# Substitutions in an antibody against an SH3-like domain

The antibody Fv studied here covers a short helix and the neighboring loops and strands of an SH3-like domain-containing protein from Actinophytocola sp. The structures and binding effects described may be plausible, but all are computed and none is measured.

Target sequence: MTLEPGLAVRTRLHSASGHTRLPIYVRGRPGTVHALRGHFPFPDELARHGRAEPQALYCVRFLATDLWGPDAGEHRVYLDLFESYLEIEG

Starting antibody: VH: EVQLQQSGPELVKPGASVKISCKASGYTFTDSNMNWVKQSHGKSLEWIGDIYPPTDSISYNQKFKARATLTVDKSSSTAYMELRSLTSEDSAVYYCVKQRYDDDTDQITIVWGTGTTVTVSS VL: DIVMTQSPASLAVSLGQRATISCRASKSVSYYGYNLLHWYQQKPGQPPKLLIYLGSNLASGVPVRFSGSGSGTDFTLNIHPVEEEDVATYYCQHILSKPPTFGSGTKLEIK

Predicted complex (target, then binder):
Amino acid sequence: MTLEPGLAVRTRLHSASGHTRLPIYVRGRPGTVHALRGHFPFPDELARHGRAEPQALYCVRFLATDLWGPDAGEHRVYLDLFESYLEIEG
Amino acid sequence: EVQLQQSGPELVKPGASVKISCKASGYTFTDSNMNWVKQSHGKSLEWIGDIYPPTDSISYNQKFKARATLTVDKSSSTAYMELRSLTSEDSAVYYCVKQRYDDDTDQITIVWGTGTTVTVSS
Amino acid sequence: DIVMTQSPASLAVSLGQRATISCRASKSVSYYGYNLLHWYQQKPGQPPKLLIYLGSNLASGVPVRFSGSGSGTDFTLNIHPVEEEDVATYYCQHILSKPPTFGSGTKLEIK
Repeated sequence: MTLEPGLAVRTRLHSASGHTRLPIYVRGRPGTVHALRGHFPFPDELARHGRAEPQALYCVRFLATDLWGPDAGEHRVYLDLFESYLEIEG
Repeated sequence: EVQLQQSGPELVKPGASVKISCKASGYTFTDSNMNWVKQSHGKSLEWIGDIYPPTDSISYNQKFKARATLTVDKSSSTAYMELRSLTSEDSAVYYCVKQRYDDDTDQITIVWGTGTTVTVSS
Repeated sequence: DIVMTQSPASLAVSLGQRATISCRASKSVSYYGYNLLHWYQQKPGQPPKLLIYLGSNLASGVPVRFSGSGSGTDFTLNIHPVEEEDVATYYCQHILSKPPTFGSGTKLEIK
């Protein structure tokens, strides 16, 4: 399934136990899908099992205020995040 | 505990085929690929290919792709590697190998089979 | 294919001293912060046994005198202090991509 640009998402509070590449400061935060970067092996699964199916990697836009609070300024933060790190925001 | 028991040694003539079995015991909740590795004269290790039992998805090392066939019998938890058109260069020990991940301890284990010696002799 | 180059090919070390084994990959095997490289020990007549996974993690049941370090293309296995039971051949392997190739091995002997 492909997430469309502009779709509201939320990063998971945590991904898989142990080996994970989801940065702490974006965990559990609302963001917006900006672009699809492509499909690449999911790093956490490759490390654990020595195999991984390609998974969508999305550029996700965050508002600085959503990451650090109302005094964080007006800028945006863009991160490339694997689909497994994201939930669709209801 | 997971163990990989392989079939016994094979003595075959050039041009023949061999089919090696690898029976897994101690299944766990998490599945992983079954890999096959060749070891020539106790030295170099070469990956032959792997098979993912839930989907029968297979990858081969290009070196072996024309002559190797990987299969799985899920009902008996047994993987097979068939190698055709054997030459003396195929004389080696062949291993099945499985990488496993324990969610509870966040640890990786690698289970190697008992090994199957193939001797190709004219 | 990623070529894994081990050095030295053989090594003789006195009991109680340090053994250092090097593994170099022809391209980085680091991927999103993971070092996708394993170290194995193989004694004569036995299958290889995992020592170190993902560059630096000690496998279950392996003595703490074994350690792994490095990242990118350059990795090191250290054994300190070397004991008689460590006589074996040591292999590195990457798991970044297929084929997950092995180094050519380093044979450790006691002086």

The helix runs from Pro43 to His49. The light chain (VL) lies against Pro43, Leu46 and Ala47 and reaches the loop carrying His19 and Arg21. The heavy chain (VH) meets Arg48, His49 and Arg51, a stretch rich in positive charge.

Numbering is sequential along each chain. Antibody residues carry a VH or VL label, and unlabeled residues belong to the target. Each variant is built on and compared with the baseline, the best design so far.

## 1. VH Y52H/VL L54Y

On this prediction, VH Y52H/VL L54Y would make binding much weaker. In the baseline, VH Tyr52 in CDR-H2 rests against Arg51, and VL Leu54 in CDR-L2 against His19 and Ala47. The variant cannot be placed reliably, so contacts offer no explanation and neither substitution can be singled out.

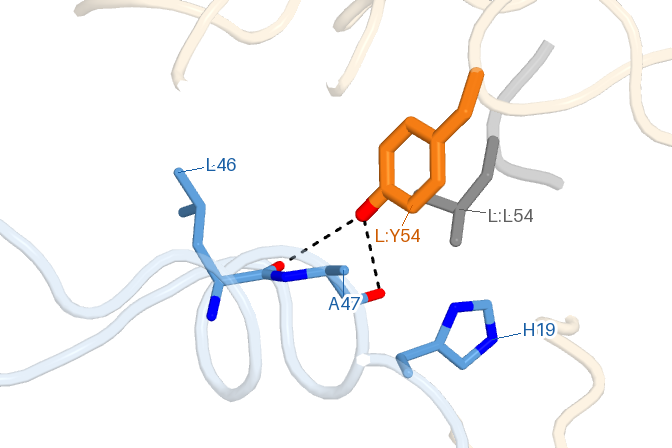
VL L54Y near His19, Leu46 and Ala47, with the old side chain gray, the new one orange and target residues blue. These views use one predicted model apiece and draw its polar contacts as dashes; the text follows the consensus of the predictions, so the two can differ.

## 2. VL G33S

The predicted outcome of VL G33S is a complex of about the same stability. VL Gly33 in CDR-L1 only grazes Arg21, while serine leans on His19. VH Tyr101 gains a hydrogen bond to Arg48, but VL Tyr32 and VL Tyr34 lose their hold on Arg21. The gains and losses appear to cancel.

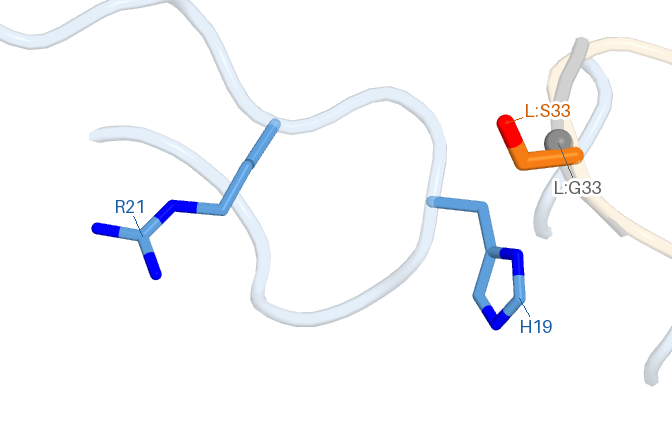
VL G33S beside His19 and Arg21.

## 3. VH D31N/VL Y34K

If VH D31N/VL Y34K is introduced, binding is expected to suffer. VL Tyr34 in CDR-L1 lies among His19, Arg21, Pro43, Asp44 and Ala47, hydrogen bonding to Asp44 and the backbone of His19 and Thr20. Lysine keeps much of the packing but only the His19 bond, and leaves Arg21. In CDR-H1, VH Asn31 loses the aspartate's faint contact with His49. Both substitutions make the antibody more positive, which may suit this arginine-bearing surface poorly.

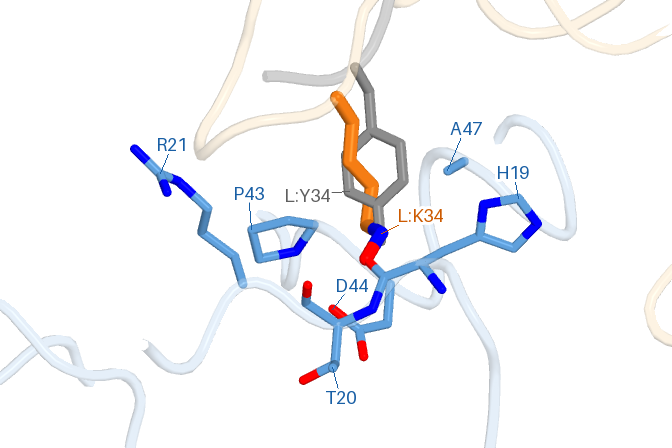
VL Y34K among His19, Thr20, Arg21, Pro43, Asp44 and Ala47.

## 4. VH Y52F

The VH Y52F variant is predicted to bind about as strongly as the baseline. Phenylalanine lies against Arg51 just as tyrosine does, suggesting that the hydroxyl adds little in this setting.

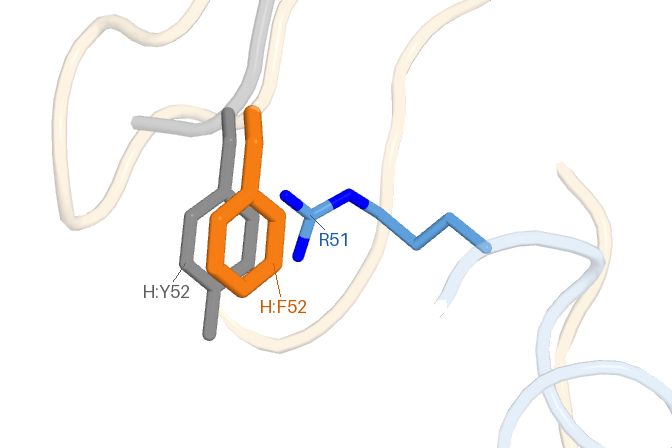
VH Y52F next to Arg51.

## 5. VH Y101R/VL L54I

For VH Y101R/VL L54I, the predicted binding outlook is negative. VH Tyr101 in CDR-H3 contacts Arg48 and His49 and hydrogen bonds to the Ser17 backbone. Arginine retains only Arg48, bringing like charges together. VL Ile54 keeps Ala47 but loses His19. New backbone bonds to His19 and Asp80 elsewhere do not compensate. Repulsion is a plausible cause, though the substitutions are not tested separately.

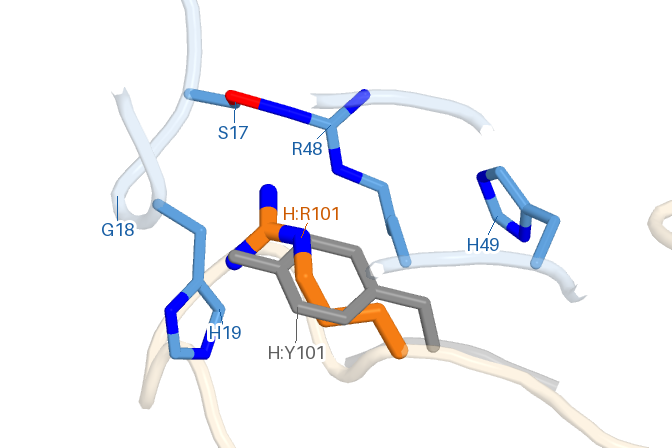
VH Y101R near Ser17, His19, Arg48 and His49.

## 6. VH I108M/VL Y34N

The VH I108M/VL Y34N variant is modelled as destabilizing for binding. It replaces both the CDR-H3 isoleucine resting on Arg48 and the tyrosine between the target's loop and helix. No dependable arrangement of the complex emerges, so the cause remains open.

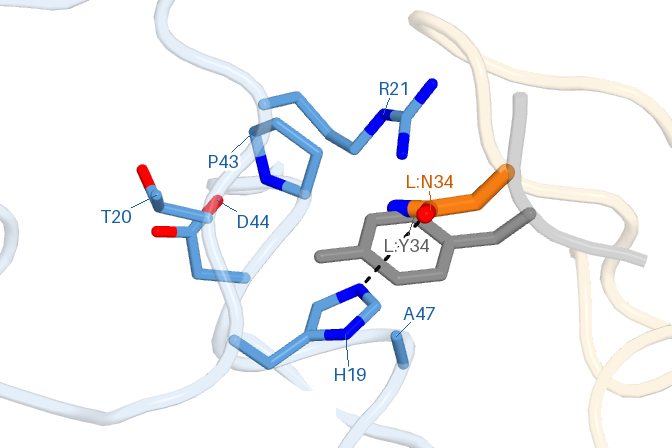
VL Y34N with His19, Thr20, Arg21, Pro43, Asp44 and Ala47.

## 7. VH N33R

On this prediction, VH N33R would make little difference to binding. VH Asn33 in CDR-H1 touches and hydrogen bonds to Arg51. Arginine keeps the contact but substitutes a like charge for the bond. Arg51 also leaves VH Tyr52 and comes near VL Lys98, while gaining a salt bridge to VH Asp50 and a hydrogen bond to VH Ser59. These new partners may offset the repulsion.

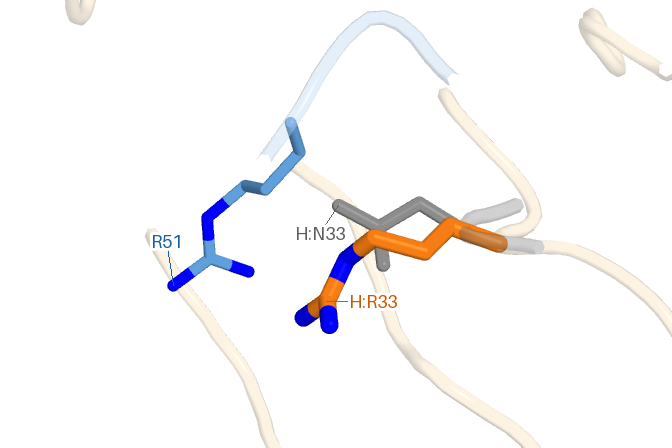
VH N33R beside Arg51.

## 8. VH D103K/VL Y34T

The computed outcome of VH D103K/VL Y34T is an essentially unchanged stability. VH Asp103 in CDR-H3 just brushes Ser17, and lysine finds no lasting partner. VL Thr34 gives up the tyrosine's network and only skims Arg21 and Ala47, while VH Ile108 leaves Arg48. New hydrogen bonds, from VH Asp106 to His19 and from VL Tyr32 to the Asp80 backbone, may compensate.

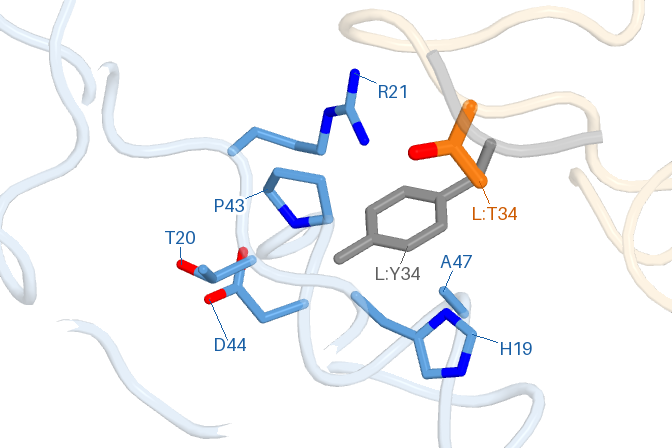
VL Y34T among His19, Thr20, Arg21, Pro43, Asp44 and Ala47.

## 9. VL Y34S

If VL Y34S is introduced alone, no real change in binding is expected. Serine hardly reaches Arg21 and Ala47, and VL Tyr32 loses its backbone bond to Arg21. Nothing new appears, so the contacts do not explain this tolerance. A residue can look central to an interface and still be replaceable.

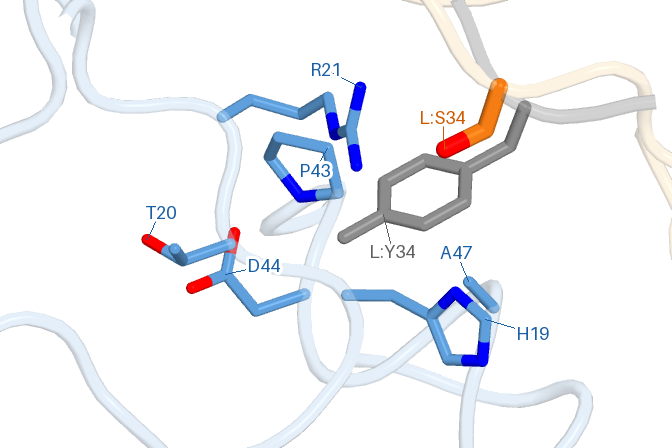
VL Y34S near His19, Thr20, Arg21, Pro43, Asp44 and Ala47.

## 10. VL Y34L

With VL Y34L, predicted binding matches the baseline fairly closely. Leucine preserves packing against Arg21, Pro43 and Ala47 without the tyrosine's hydrogen bonds. VL Tyr32 reaches Asp80 and Tyr85, and VH Asp106 bonds to His19, while VH Ile108 leaves Arg48 and VL Leu36 leaves Ala47. Since serine is also tolerated, losing the ring alone probably does not explain variants 3 and 6.

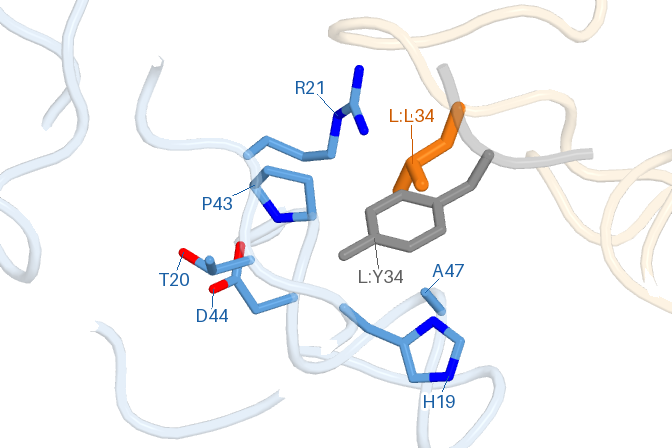
VL Y34L with His19, Thr20, Arg21, Pro43, Asp44 and Ala47.

## 11. VH Y52E

The binding outlook for VH Y52E is computed to be neutral. Glutamate replaces ring packing with a salt bridge to Arg51, but it also sits near Glu53. Repulsion from that neighbor may cancel the attraction.

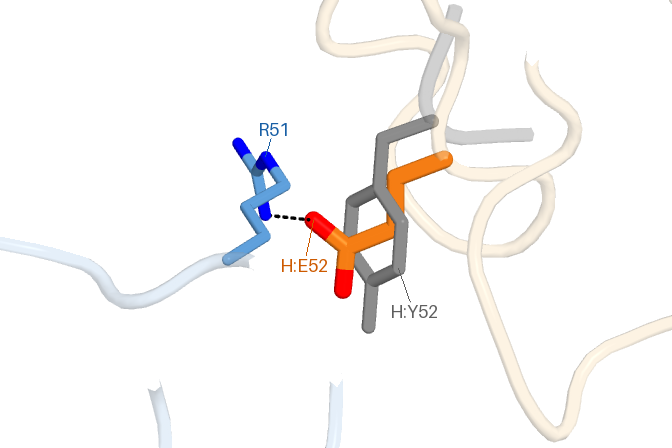
VH Y52E next to Arg51.

## 12. VH Y52F/Y101F

The VH Y52F/Y101F variant is predicted to be neutral for binding. VH Phe52 again rests on Arg51. VH Phe101 loses the Ser17 hydrogen bond and trades His49 for His19, while staying against Arg48. Neither hydroxyl seems necessary.

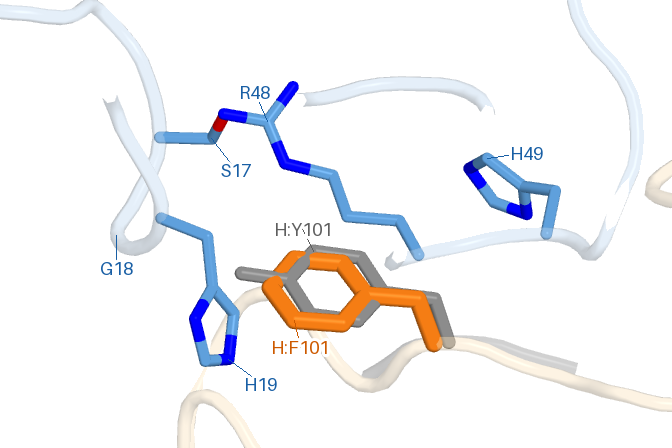
VH Y101F near Ser17, His19, Arg48 and His49.

## 13. VL L96N

On this prediction, VL L96N would make binding far weaker. VL Leu96 in CDR-L3 has only marginal contact with Leu46, and the variant has no trustworthy placement. Direct contacts do not account for so large an effect. The leucine may support the surrounding antibody loops in a way that polar asparagine cannot.

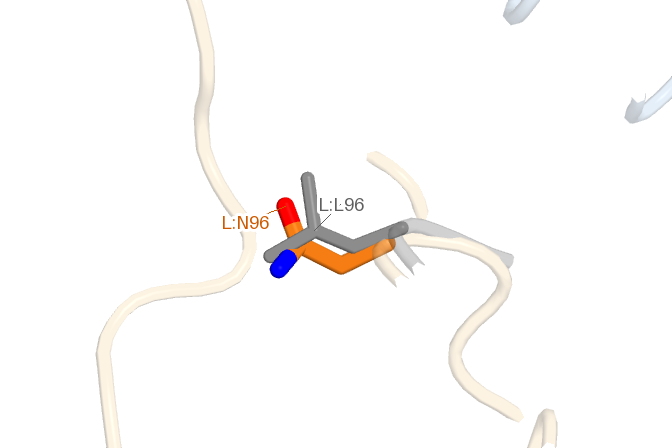
VL L96N laid onto the baseline's pose, with no target residue close enough to be drawn.

## 14. VL Y31M

The predicted outcome of VL Y31M is a less stable complex. VL Tyr31 in CDR-L1 covers Pro41, Pro43 and Leu46 and hydrogen bonds to the Pro41 backbone. Methionine retains only Pro43. Aromatic rings stack well against proline, so the flexible replacement probably sacrifices shape fit as well as the bond.

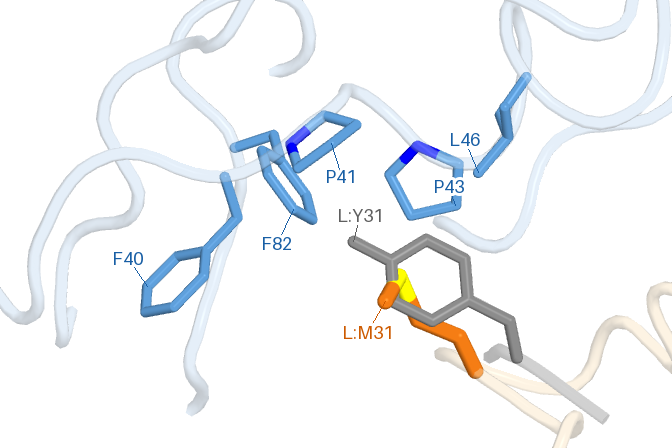
VL Y31M against Phe40, Pro41, Pro43, Leu46 and Phe82.

## 15. VH N33T/I108Q

If VH N33T/I108Q is introduced, binding is expected to stay about level. VH Thr33 touches Arg51 without asparagine's hydrogen bond, while VH Gln108 keeps Arg48 and adds a bond to the Ala47 backbone. VL Tyr32 shifts its hydrogen bonding from Arg21 to Asp80, and VL Tyr34 loses its bond to His19. The exchanges seem to balance.

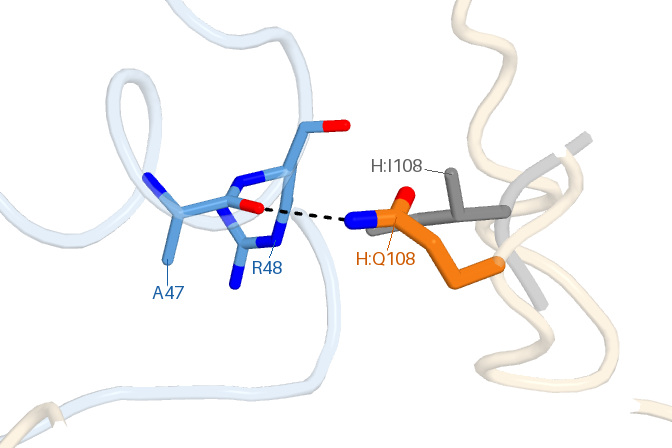
VH I108Q beside Ala47 and Arg48.

## 16. VH R100G

The VH R100G variant is predicted to bind more strongly than the baseline. VH Arg100 in CDR-H3 has little contact with Arg48, and glycine only brushes Arg48 and His49, but the surroundings rearrange. VH Asn33 moves its hydrogen bond from Arg51 to the His49 backbone, VH Asp50 meets Arg51, and VH Gln99 loses its bonds to the Ala47 and Arg48 backbone.

Removing a positive charge near Arg48 may help, as may glycine's small size and backbone freedom. This variant becomes the baseline.

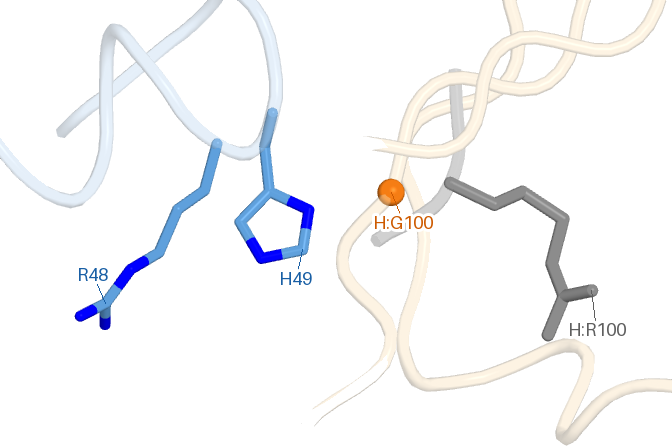
VH R100G near Arg48 and His49.

## 17. VH Y101L/VL L36F

For VH Y101L/VL L36F, built on VH R100G, the predicted binding outlook is positive. VH Tyr101 now contacts His19 and Arg48, and leucine keeps only Arg48. In CDR-L1, VL Phe36 adds Pro43 to the leucine's contacts with Leu46 and Ala47. VH Gly100 gains a backbone-to-backbone hydrogen bond with Arg48, and both VH Tyr52 and the VH Asp31 backbone bond to His49. VL Tyr31 loses Leu46, and VL Tyr34 loses its packing against His19.

Fuller coverage of the helix's nonpolar face and a closer fit at its end may both contribute, but neither substitution can take the credit alone. Both are carried forward.

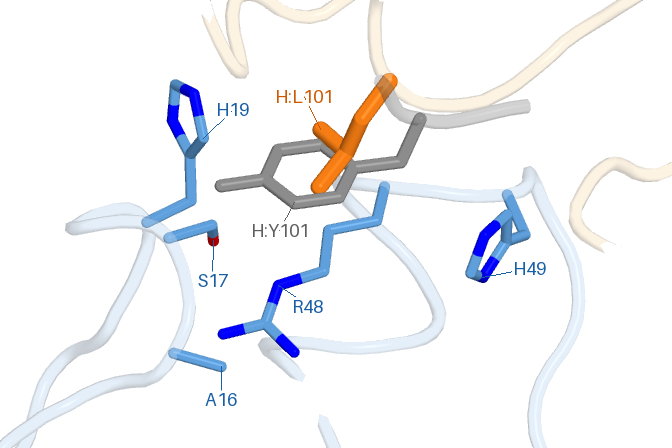
VH Y101L near Ser17, His19, Arg48 and His49.

## The resulting design

The best design overall combines VH R100G/Y101L with VL L36F. It is predicted to bind far better than the starting antibody, with moderate confidence in the modelled interface.

Final antibody: VH: EVQLQQSGPELVKPGASVKISCKASGYTFTDSNMNWVKQSHGKSLEWIGDIYPPTDSISYNQKFKARATLTVDKSSSTAYMELRSLTSEDSAVYYCVKQGLDDDTDQITIVWGTGTTVTVSS VL: DIVMTQSPASLAVSLGQRATISCRASKSVSYYGYNFLHWYQQKPGQPPKLLIYLGSNLASGVPVRFSGSGSGTDFTLNIHPVEEEDVATYYCQHILSKPPTFGSGTKLEIK

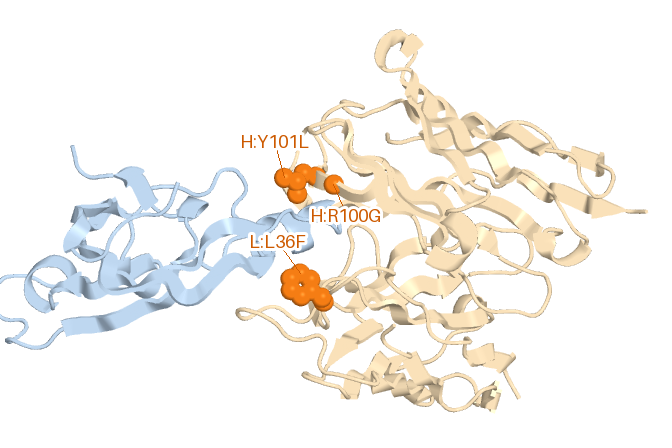
The whole final complex, with the target pale blue, the antibody pale orange and side chains that differ from the start as orange spheres.

## What this target wants from a binder

The predictions favor aromatic coverage of the nonpolar patch formed by Pro41, Pro43, Leu46 and Ala47. Keep tyrosine at VL 31, where it also bonds to the Pro41 backbone, and leucine at VL 96, despite its slight contact. Phenylalanine at VL 36 is favored together with leucine at VH 101.

Around Arg48 and His49, they favor glycine at VH 100, an uncharged side chain at VH 101 and hydrogen bonds involving the backbone. Arg51 finds polar partners in VH Asp50 and VH Ser59. VH 33, VH 52 and VL 34 each accept several chemistries without a predicted gain.

Avoid arginine close to Arg48, although added positive charge is tolerated at VH 33 and, in a paired variant, VH 103. Be cautious at VL 54 and with lysine or asparagine at VL 34, since these changes appear only in pairs predicted to weaken binding.